Interviewer: The target is a HigA family addiction module antidote protein: MDTRVPSAAAHALPPEPPAGVPLRLPVHPGRFLERQFLQPLGISQTRAAALLGVSRRRVNELVMGHRAMSPDTALRCAIAFGTTVTFWLHLQVQWDAWQAWRALRGQVRAGQPLPPVVVAGASGPSQAAARRLRRRAAAAPHTAA

The starting antibody Fv, with each chain numbered sequentially, is: VH: QVQLQESGPGLVKPSETLSLTCTVSGFDISTAHIHWVRQAPGKGLEWLGVILPLGATAYNTPFTSRLTISVDTSKNQFSLKLSSVTAADTAVYYCARYRHMAFDHWGQGTLVTVSS VL: EIVLTQSPDFQSVTPKEKVTITCRASQSVDDNLHWYQQKPDQSPKLLIKHASKLQSGIPSRFSGSGSGTDFTLTINSLEAEDAATYYCQQSFILQRTFGQGTKLEIK

This is the structural model for those sequences.
């Protein structure tokens, strides 16, 4: 364990992620759409784009796992394939939660401090430090499959 | 009021083609998927396949070479054809509306007996 | 393919008793597990959607729980009319599968 974290607010992560975060790599909703709907039904990406009323590029980025399944896309998929909208949104939430947890663990392993708790009305150097730490913690998450 | 009703011959000879029709009413078929499910006497439910509103189909693996599911939207009718039947295909055949991730309405079922 | 295994296969039960039926999936289906009741000579009837959402018109003695791979259907205070076969079904992937069924009989 790297102990280079300097502040009292930057303590160790819990040993397990909070409830609701997948313990294993979840499937990206776009990969799920391709493997469980498009491929078995013989629907090309071009045909899927027409079916969903979106561009072919949007479908391609989604099925490649490079684009999040937005609420708009989830609604279109629910209509096209007879699911609930929350079916797709839940897959996306699991993907996002796992990515966020992995990114946070990566920051702690690299010795970067956790962002401190920001107390409303706090002043002076500790507030400025907290804002800087929050900006660093909000940096683009690591990409991992 | 949602209704599904299966119809077809009750008796089919071995090696022939079983042909069934599901007539639907009370919902817009463009917004729902129709699945076919069968149940051999005294046995459990077996999913056969699905047709989506745009005509795409998927079949359960054992049936991919023998099963055809189709739709005639002008008649609100879905069809099932199962070729080369044997006694093992004797079952009650159901059509069911799939909506919001579950089978919310089922037809009454029609028994098809495969016998010489 | 996702295999659903129910337990028990059959159970003879005294009225007013609590009944528990389980369904185990071969892989996680999140909450995409649904329960159906089939009375003799009738079509299946949807009881519970998404593991725990009781359908309109279904008596409150029916409840469901679980997520992932392990699911339970519970009947609190069994009534004679509940004699039926119960099936779980997953909708996580397009190829739908059913459990083998659990038959309940009244003593």
């Amino acid at each position: 364990m790297d102990t280079r974290v300097p502040s009292a607010a930057a303590h160790a992560l819990p040993p397990e992620p909070p409830a609701g975060v997948p313990l294993r790599l979840p499937v990206h909703p776009g990969r799920f759409l391709e493997r469980q709907f498009l491929q078995p039904l013989g629907i090309s990406q071009t045909r899927a784009a027409a079916l969903l009323g979106v561009s072919r590029r949007r479908v391609n980025e989604l099925v490649m796992g490079h684009r999040a399944m937005s609420p708009d896309t989830a609604l279109r998929c629910a209509i096209a394939f007879g699911t609930t909208v929350t079916f797709w949104l839940h897959l996306q939430v699991q993907w996002d939660a796992w990515q966020a947890w992995r990114a946070l663990r990566g920051q702690v392993r690299a010795g970067q401090p956790l962002p401190p708790v920001v107390v409303a009305g706090a002043s002076g150097p500790s507030q400025a430090a907290a804002r800087r730490l929050r900006r660093r913690a909000a940096a683009a998450p690591h990409t991992a499959a | 009021q949602v209704q599904l009703q299966e119809s077809g011959p009750g008796l089919v000879k071995p090696s022939e083609t079983l042909s069934l029709t599901c007539t639907v009413s009370g919902f817009d078929i463009s917004t729902a998927h129709i699945h076919w499910v069968r149940q051999a006497p005294g046995k459990g439910l077996e999913w056969l396949g699905v047709i989506l509103p745009l005509g795409a189909t998927a079949y359960n693996t054992p049936f991919t070479s023998r099963l055809t599911i189709s739709v005639d939207t002008s008649k609100n009718q879905f069809s099932l054809k199962l070729s080369s039947v044997t006694a093992a295909d004797t079952a009650v055949y159901y059509c069911a509306r799939y909506r919001h991730m579950a089978f919310d309405h089922w037809g009454q079922g029609t028994l098809v007996t495969v016998s010489s | 393919e996702i295999v659903l295994t129910q337990s028990p296969d059959f159970q003879s039960v005294t009225p007013k008793e609590k009944v528990t039926i389980t369904c185990r999936a071969s892989q996680s289906v999140d909450d995409n597990l649904h329960w159906y009741q089939q009375k003799p000579d009738q079509s299946p009837k949807l009881l519970i959607k998404h593991a725990s959402k009781l359908q309109s018109g279904i008596p409150s003695r029916f409840s469901g729980s679980g997520s992932g791979t392990d699911f339970t259907l519970t009947i609190n205070s069994l009534e004679a009319e509940d004699a039926a076969t119960y099936y779980c079904q997953q909708s996580f992937i397009l190829q739908r599968t059913f459990g083998q069924g659990t038959k309940l009989e009244i003593k």

Designer: All structures and binding outcomes here are computed predictions, with no experiment behind them.

Interviewer: With H: and L: marking the binder's heavy and light chains, and target residues unprefixed, the first candidate is H:P53W/H:T57K/H:H100E, in CDR-H2 and CDR-H3. What happens?

Designer: It is predicted to strengthen binding and becomes the parent for further edits. The contacts don't explain why. H:W53 loses the proline's faint touch on A80, while H:K57 grazes P40 and L41, and H:E100 grazes G82 and T84, just as their predecessors do. No single edit can take the credit.

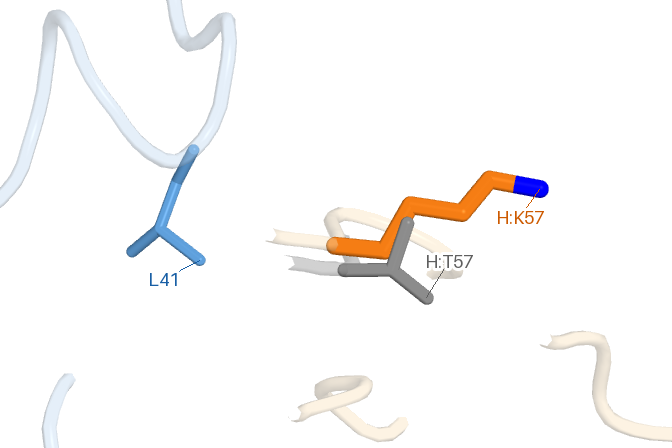
H:T57K is shown near L41, with the old side chain gray, the new one orange and the target blue. In every panel, a dashed line is a polar contact in that particular model; the discussion ignores those that don't recur across predictions.

Interviewer: What about H:E100Q, removing that new negative charge?

Designer: It is predicted to be harmless but no help, so the parent stays. Glutamate brushes G82 and T84, and glutamine only G82. The charge seems to matter little here.

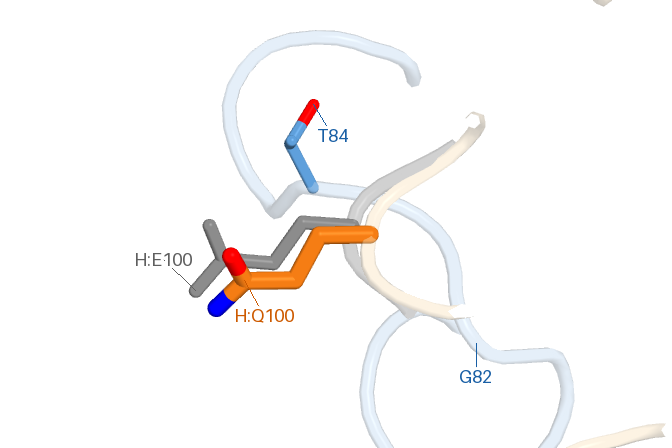
H:E100Q is shown with G82 and T84.

Interviewer: And L:L94F, in CDR-L3?

Designer: Predicted binding weakens sharply, so leucine stays. It rests against P40 and L41, whereas the phenylalanine candidate cannot be placed reliably on the target. This hydrophobic spot may lack room for a rigid ring.

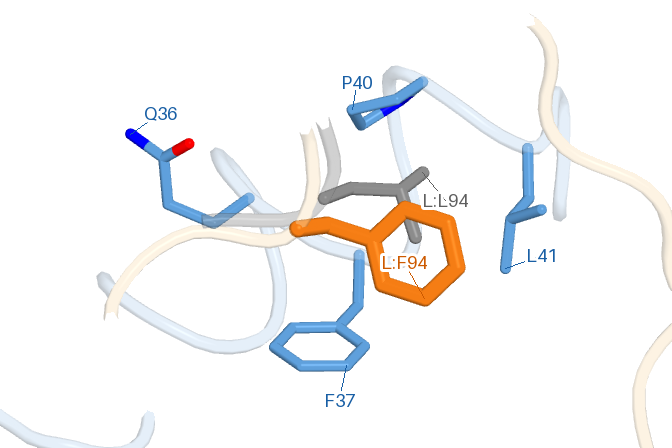
L:L94F is shown with Q36, F37, P40 and L41.

Interviewer: How does H:V50F fare in CDR-H2?

Designer: It is predicted to be harmful and is dropped. Valine just reaches L41, but phenylalanine finds no lasting partner. H:Y98 also loses G82, although H:E100 settles against T84 and L:L94 against F37. The ring may be displacing its neighbours.

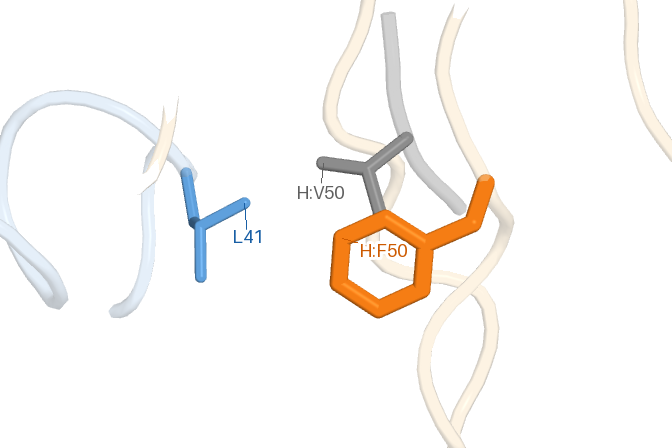
H:V50F is shown beside L41.

Interviewer: What of H:A56V/H:K57T/H:E100H, which enlarges one CDR-H2 residue and restores two starting residues?

Designer: Together they are predicted to weaken binding, and the parent stands. H:V56 adds L41 to alanine's contact with I43, H:T57 loses a faint touch on P40, and H:H100 leans on T84 more firmly but leaves G82. H:W53 also meets A80. These contacts don't explain the decline, and the edits' effects can't be separated.

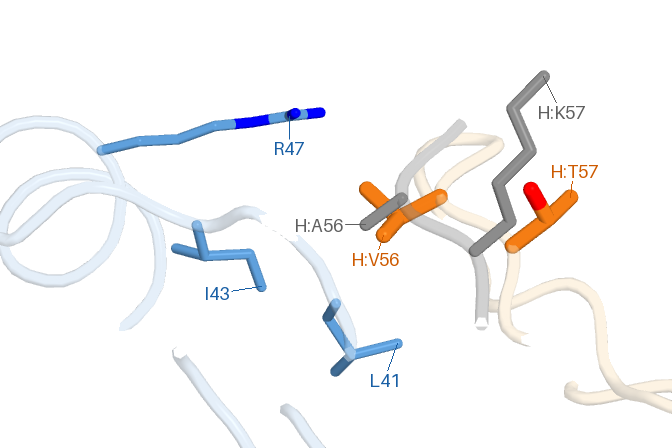
H:A56V/H:K57T is shown with L41, I43 and R47.

Interviewer: Suppose one ring replaces another in CDR-H1, with H:H33F?

Designer: That is predicted to be very harmful, so histidine remains. It lies against F81 and hydrogen-bonds to the backbone of A80 and F81. Phenylalanine has no ring nitrogens to make such bonds, which may be why no trustworthy arrangement of the complex emerges.

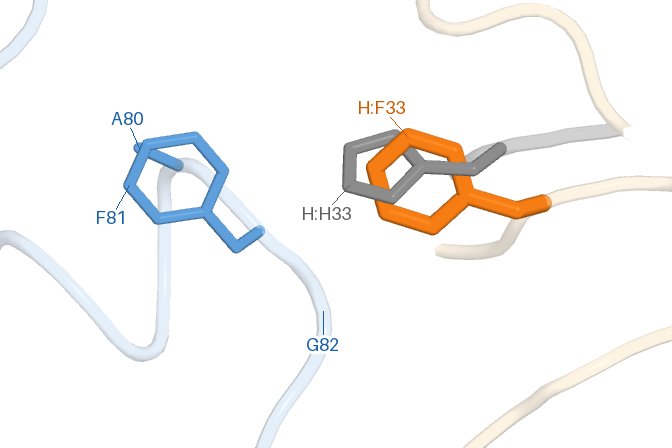
H:H33F is shown with A80, F81 and G82.

Interviewer: What does L:D30F do in CDR-L1?

Designer: It is predicted to be helpful and joins the parent. Aspartate contacts only H90, while phenylalanine spans H90 and Q94, a helical turn apart. Its broad ring probably covers this helix face better than a short, charged side chain can.

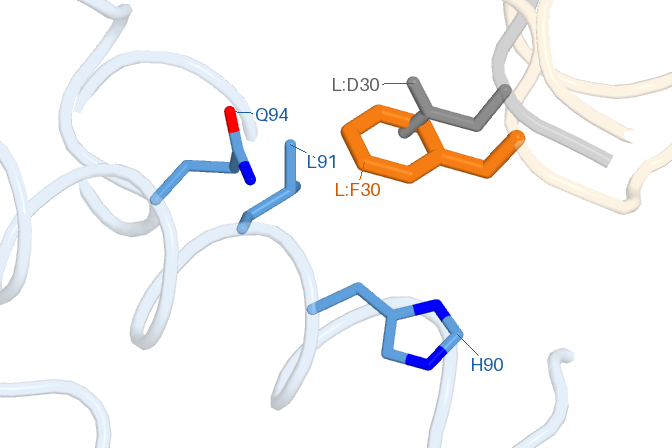
L:D30F is shown with H90, L91 and Q94.

Interviewer: And shortening a CDR-L3 side chain with L:I93V?

Designer: Predicted binding is essentially unchanged, and the parent keeps isoleucine. Both residues sit against Q36, so the extra carbon seems dispensable. Elsewhere, H:A56 gains L41 and H:L54 loses a backbone hydrogen bond to R47.

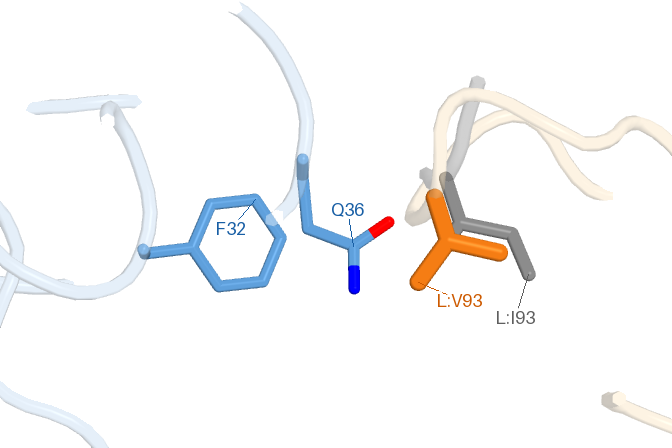
L:I93V is shown with F32 and Q36.

Interviewer: Back in CDR-H2, what about H:V50L?

Designer: The prediction is neutral, so valine stays. Leucine likewise only skims L41, while H:A56 picks up L41 and L:F30 loses H90. The position apparently accepts a slightly larger aliphatic residue more readily than a ring.

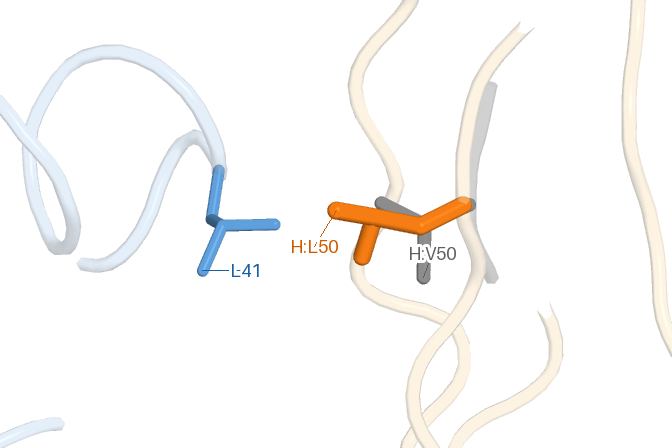
H:V50L is shown beside L41.

Interviewer: H:L52N puts a polar group in the same loop. What follows?

Designer: It is predicted to weaken binding and is set aside. Leucine nestles against L41, but asparagine holds no consistent contact, probably because an amide suits that nonpolar surface poorly. New contacts from H:W53 to A80 and H:A56 to L41 don't compensate.

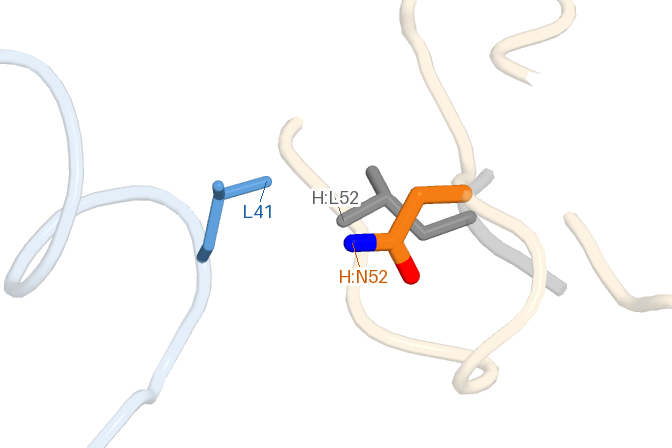
H:L52N is shown beside L41.

Interviewer: How about a small, branched residue in CDR-H1, with H:H33V?

Designer: A large loss of binding is predicted, so histidine is retained. In this parent it rests on F81, a contact valine fails to keep. The loss comes despite H:A56 reaching L41 and L:L94 gaining a backbone hydrogen bond to Q36. Taken with the phenylalanine result, this suggests that both histidine's shape and its polarity matter.

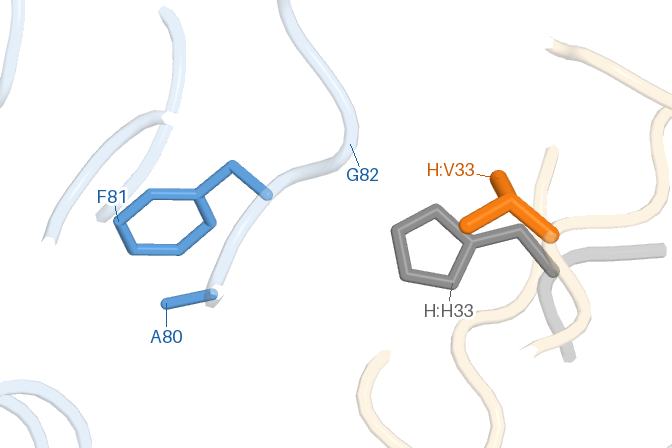
H:H33V is shown with A80, F81 and G82.

Interviewer: And L:N32F, in CDR-L1?

Designer: It is predicted to be severely harmful and isn't kept. Both side chains contact F87, and H:A56 gains L41, so the contacts offer no clear cause. The larger ring might crowd the surrounding loops.

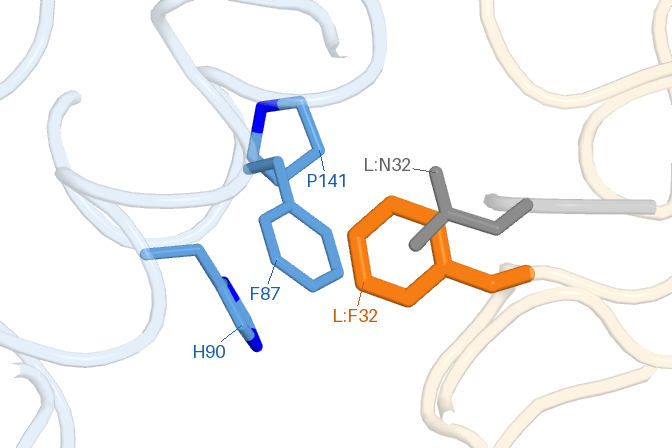
L:N32F is shown with F87, H90 and P141.

Interviewer: What happens with a positive charge in that loop, from L:F30K?

Designer: Predicted binding weakens, so phenylalanine stays. Lysine keeps H90 but trades packing against Q94 for a hydrogen bond. Further hydrogen bonds link H:H33 to the A80 backbone and the H:E100 backbone to that of G82. Even so, the ring outperforms both charged residues seen here, suggesting that covering the helix matters more.

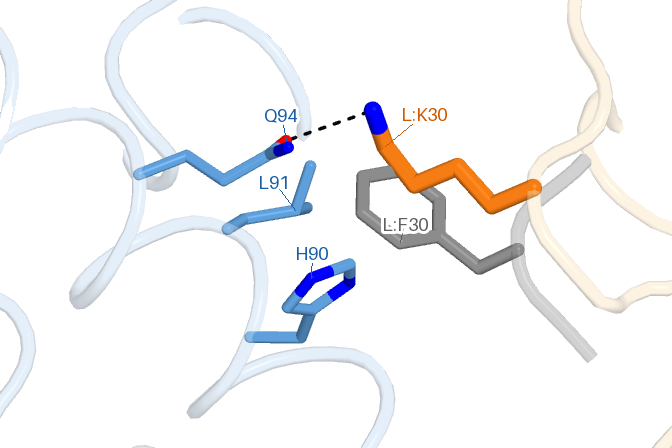
L:F30K is shown with H90, L91 and Q94.

Interviewer: What does L:H50L do in CDR-L2?

Designer: It is predicted to strengthen binding and is carried forward. Leucine, like histidine, merely brushes T84. The contacts change elsewhere: H:W53 now lies against L51 and A80 and hydrogen-bonds to the A80 backbone, while H:A56 loses I43. The benefit may be indirect, through a shift in how the antibody sits.

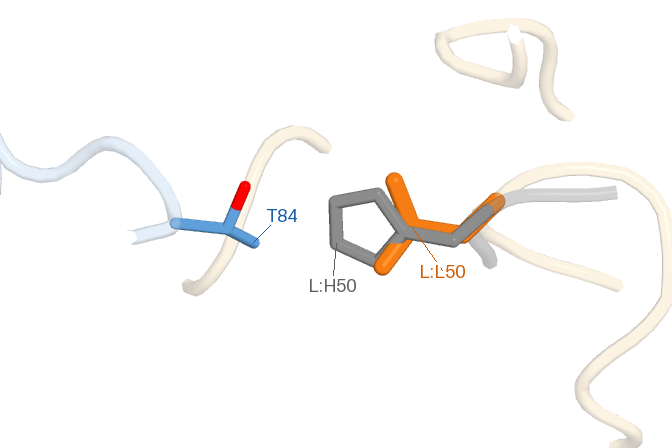
L:H50L is shown beside T84.

Interviewer: And H:A56I, in CDR-H2?

Designer: This edit is predicted to be harmful, so alanine remains. Isoleucine extends the contact from L41 to I43 and R47, but H:W53 loses its hydrogen bond to A80. Added bulk may nudge the loop out of place. The earlier candidate containing H:A56V fits that idea, though it carries other edits too.

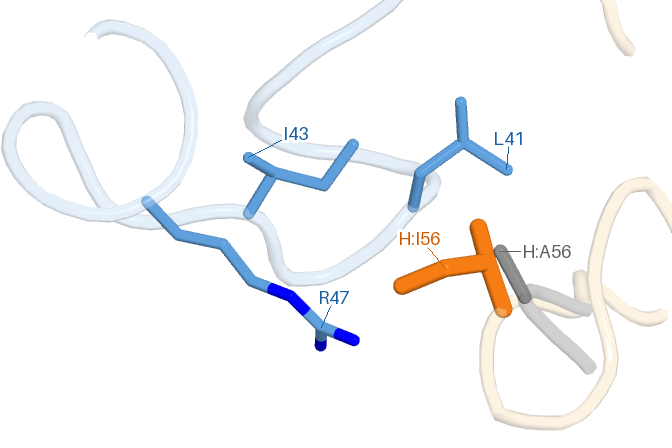
H:A56I is shown with L41, I43 and R47, with the old binder laid onto the new pose.

Interviewer: Which candidate is best overall?

Designer: The one combining H:P53W/H:T57K/H:H100E with L:D30F/L:H50L. It is predicted to bind far better than the start, with a confidently modelled interface: VH: QVQLQESGPGLVKPSETLSLTCTVSGFDISTAHIHWVRQAPGKGLEWLGVILWLGAKAYNTPFTSRLTISVDTSKNQFSLKLSSVTAADTAVYYCARYREMAFDHWGQGTLVTVSS VL: EIVLTQSPDFQSVTPKEKVTITCRASQSVFDNLHWYQQKPDQSPKLLIKLASKLQSGIPSRFSGSGSGTDFTLTINSLEAEDAATYYCQQSFILQRTFGQGTKLEIK

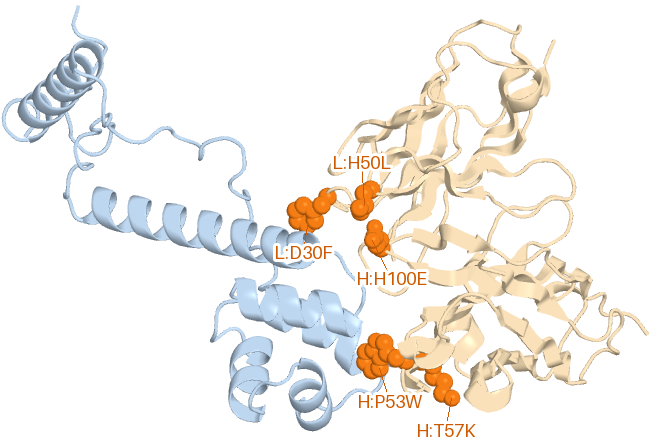
The whole final complex is shown with the target pale blue, the binder pale orange and side chains that differ from the start as orange spheres.

Interviewer: So what does this target want from a binder?

Designer: The predictions favor closely fitted hydrophobic contacts, with a few hydrogen bonds to the target's backbone. Around P40 and L41, that means the leucines H:L52 and L:L94, with a small H:A56. Around A80 to G82, it means histidine at H:33, alongside H:W53 and H:Y98, which both pack and hydrogen-bond. Along the helix from F87 to Q94, an aromatic L:F30 and a compact L:N32 are favored. H:M101 and L:F92 also cover F87, though no edit tests them. Leucine is preferred to histidine at L:50 despite little direct contact.

Conservative changes appear tolerated at H:50, H:100 and L:93. The predictions argue against phenylalanine at H:50, L:32 or L:94, replacing H:H33, a polar residue at H:52, extra bulk at H:56 and charge at L:30.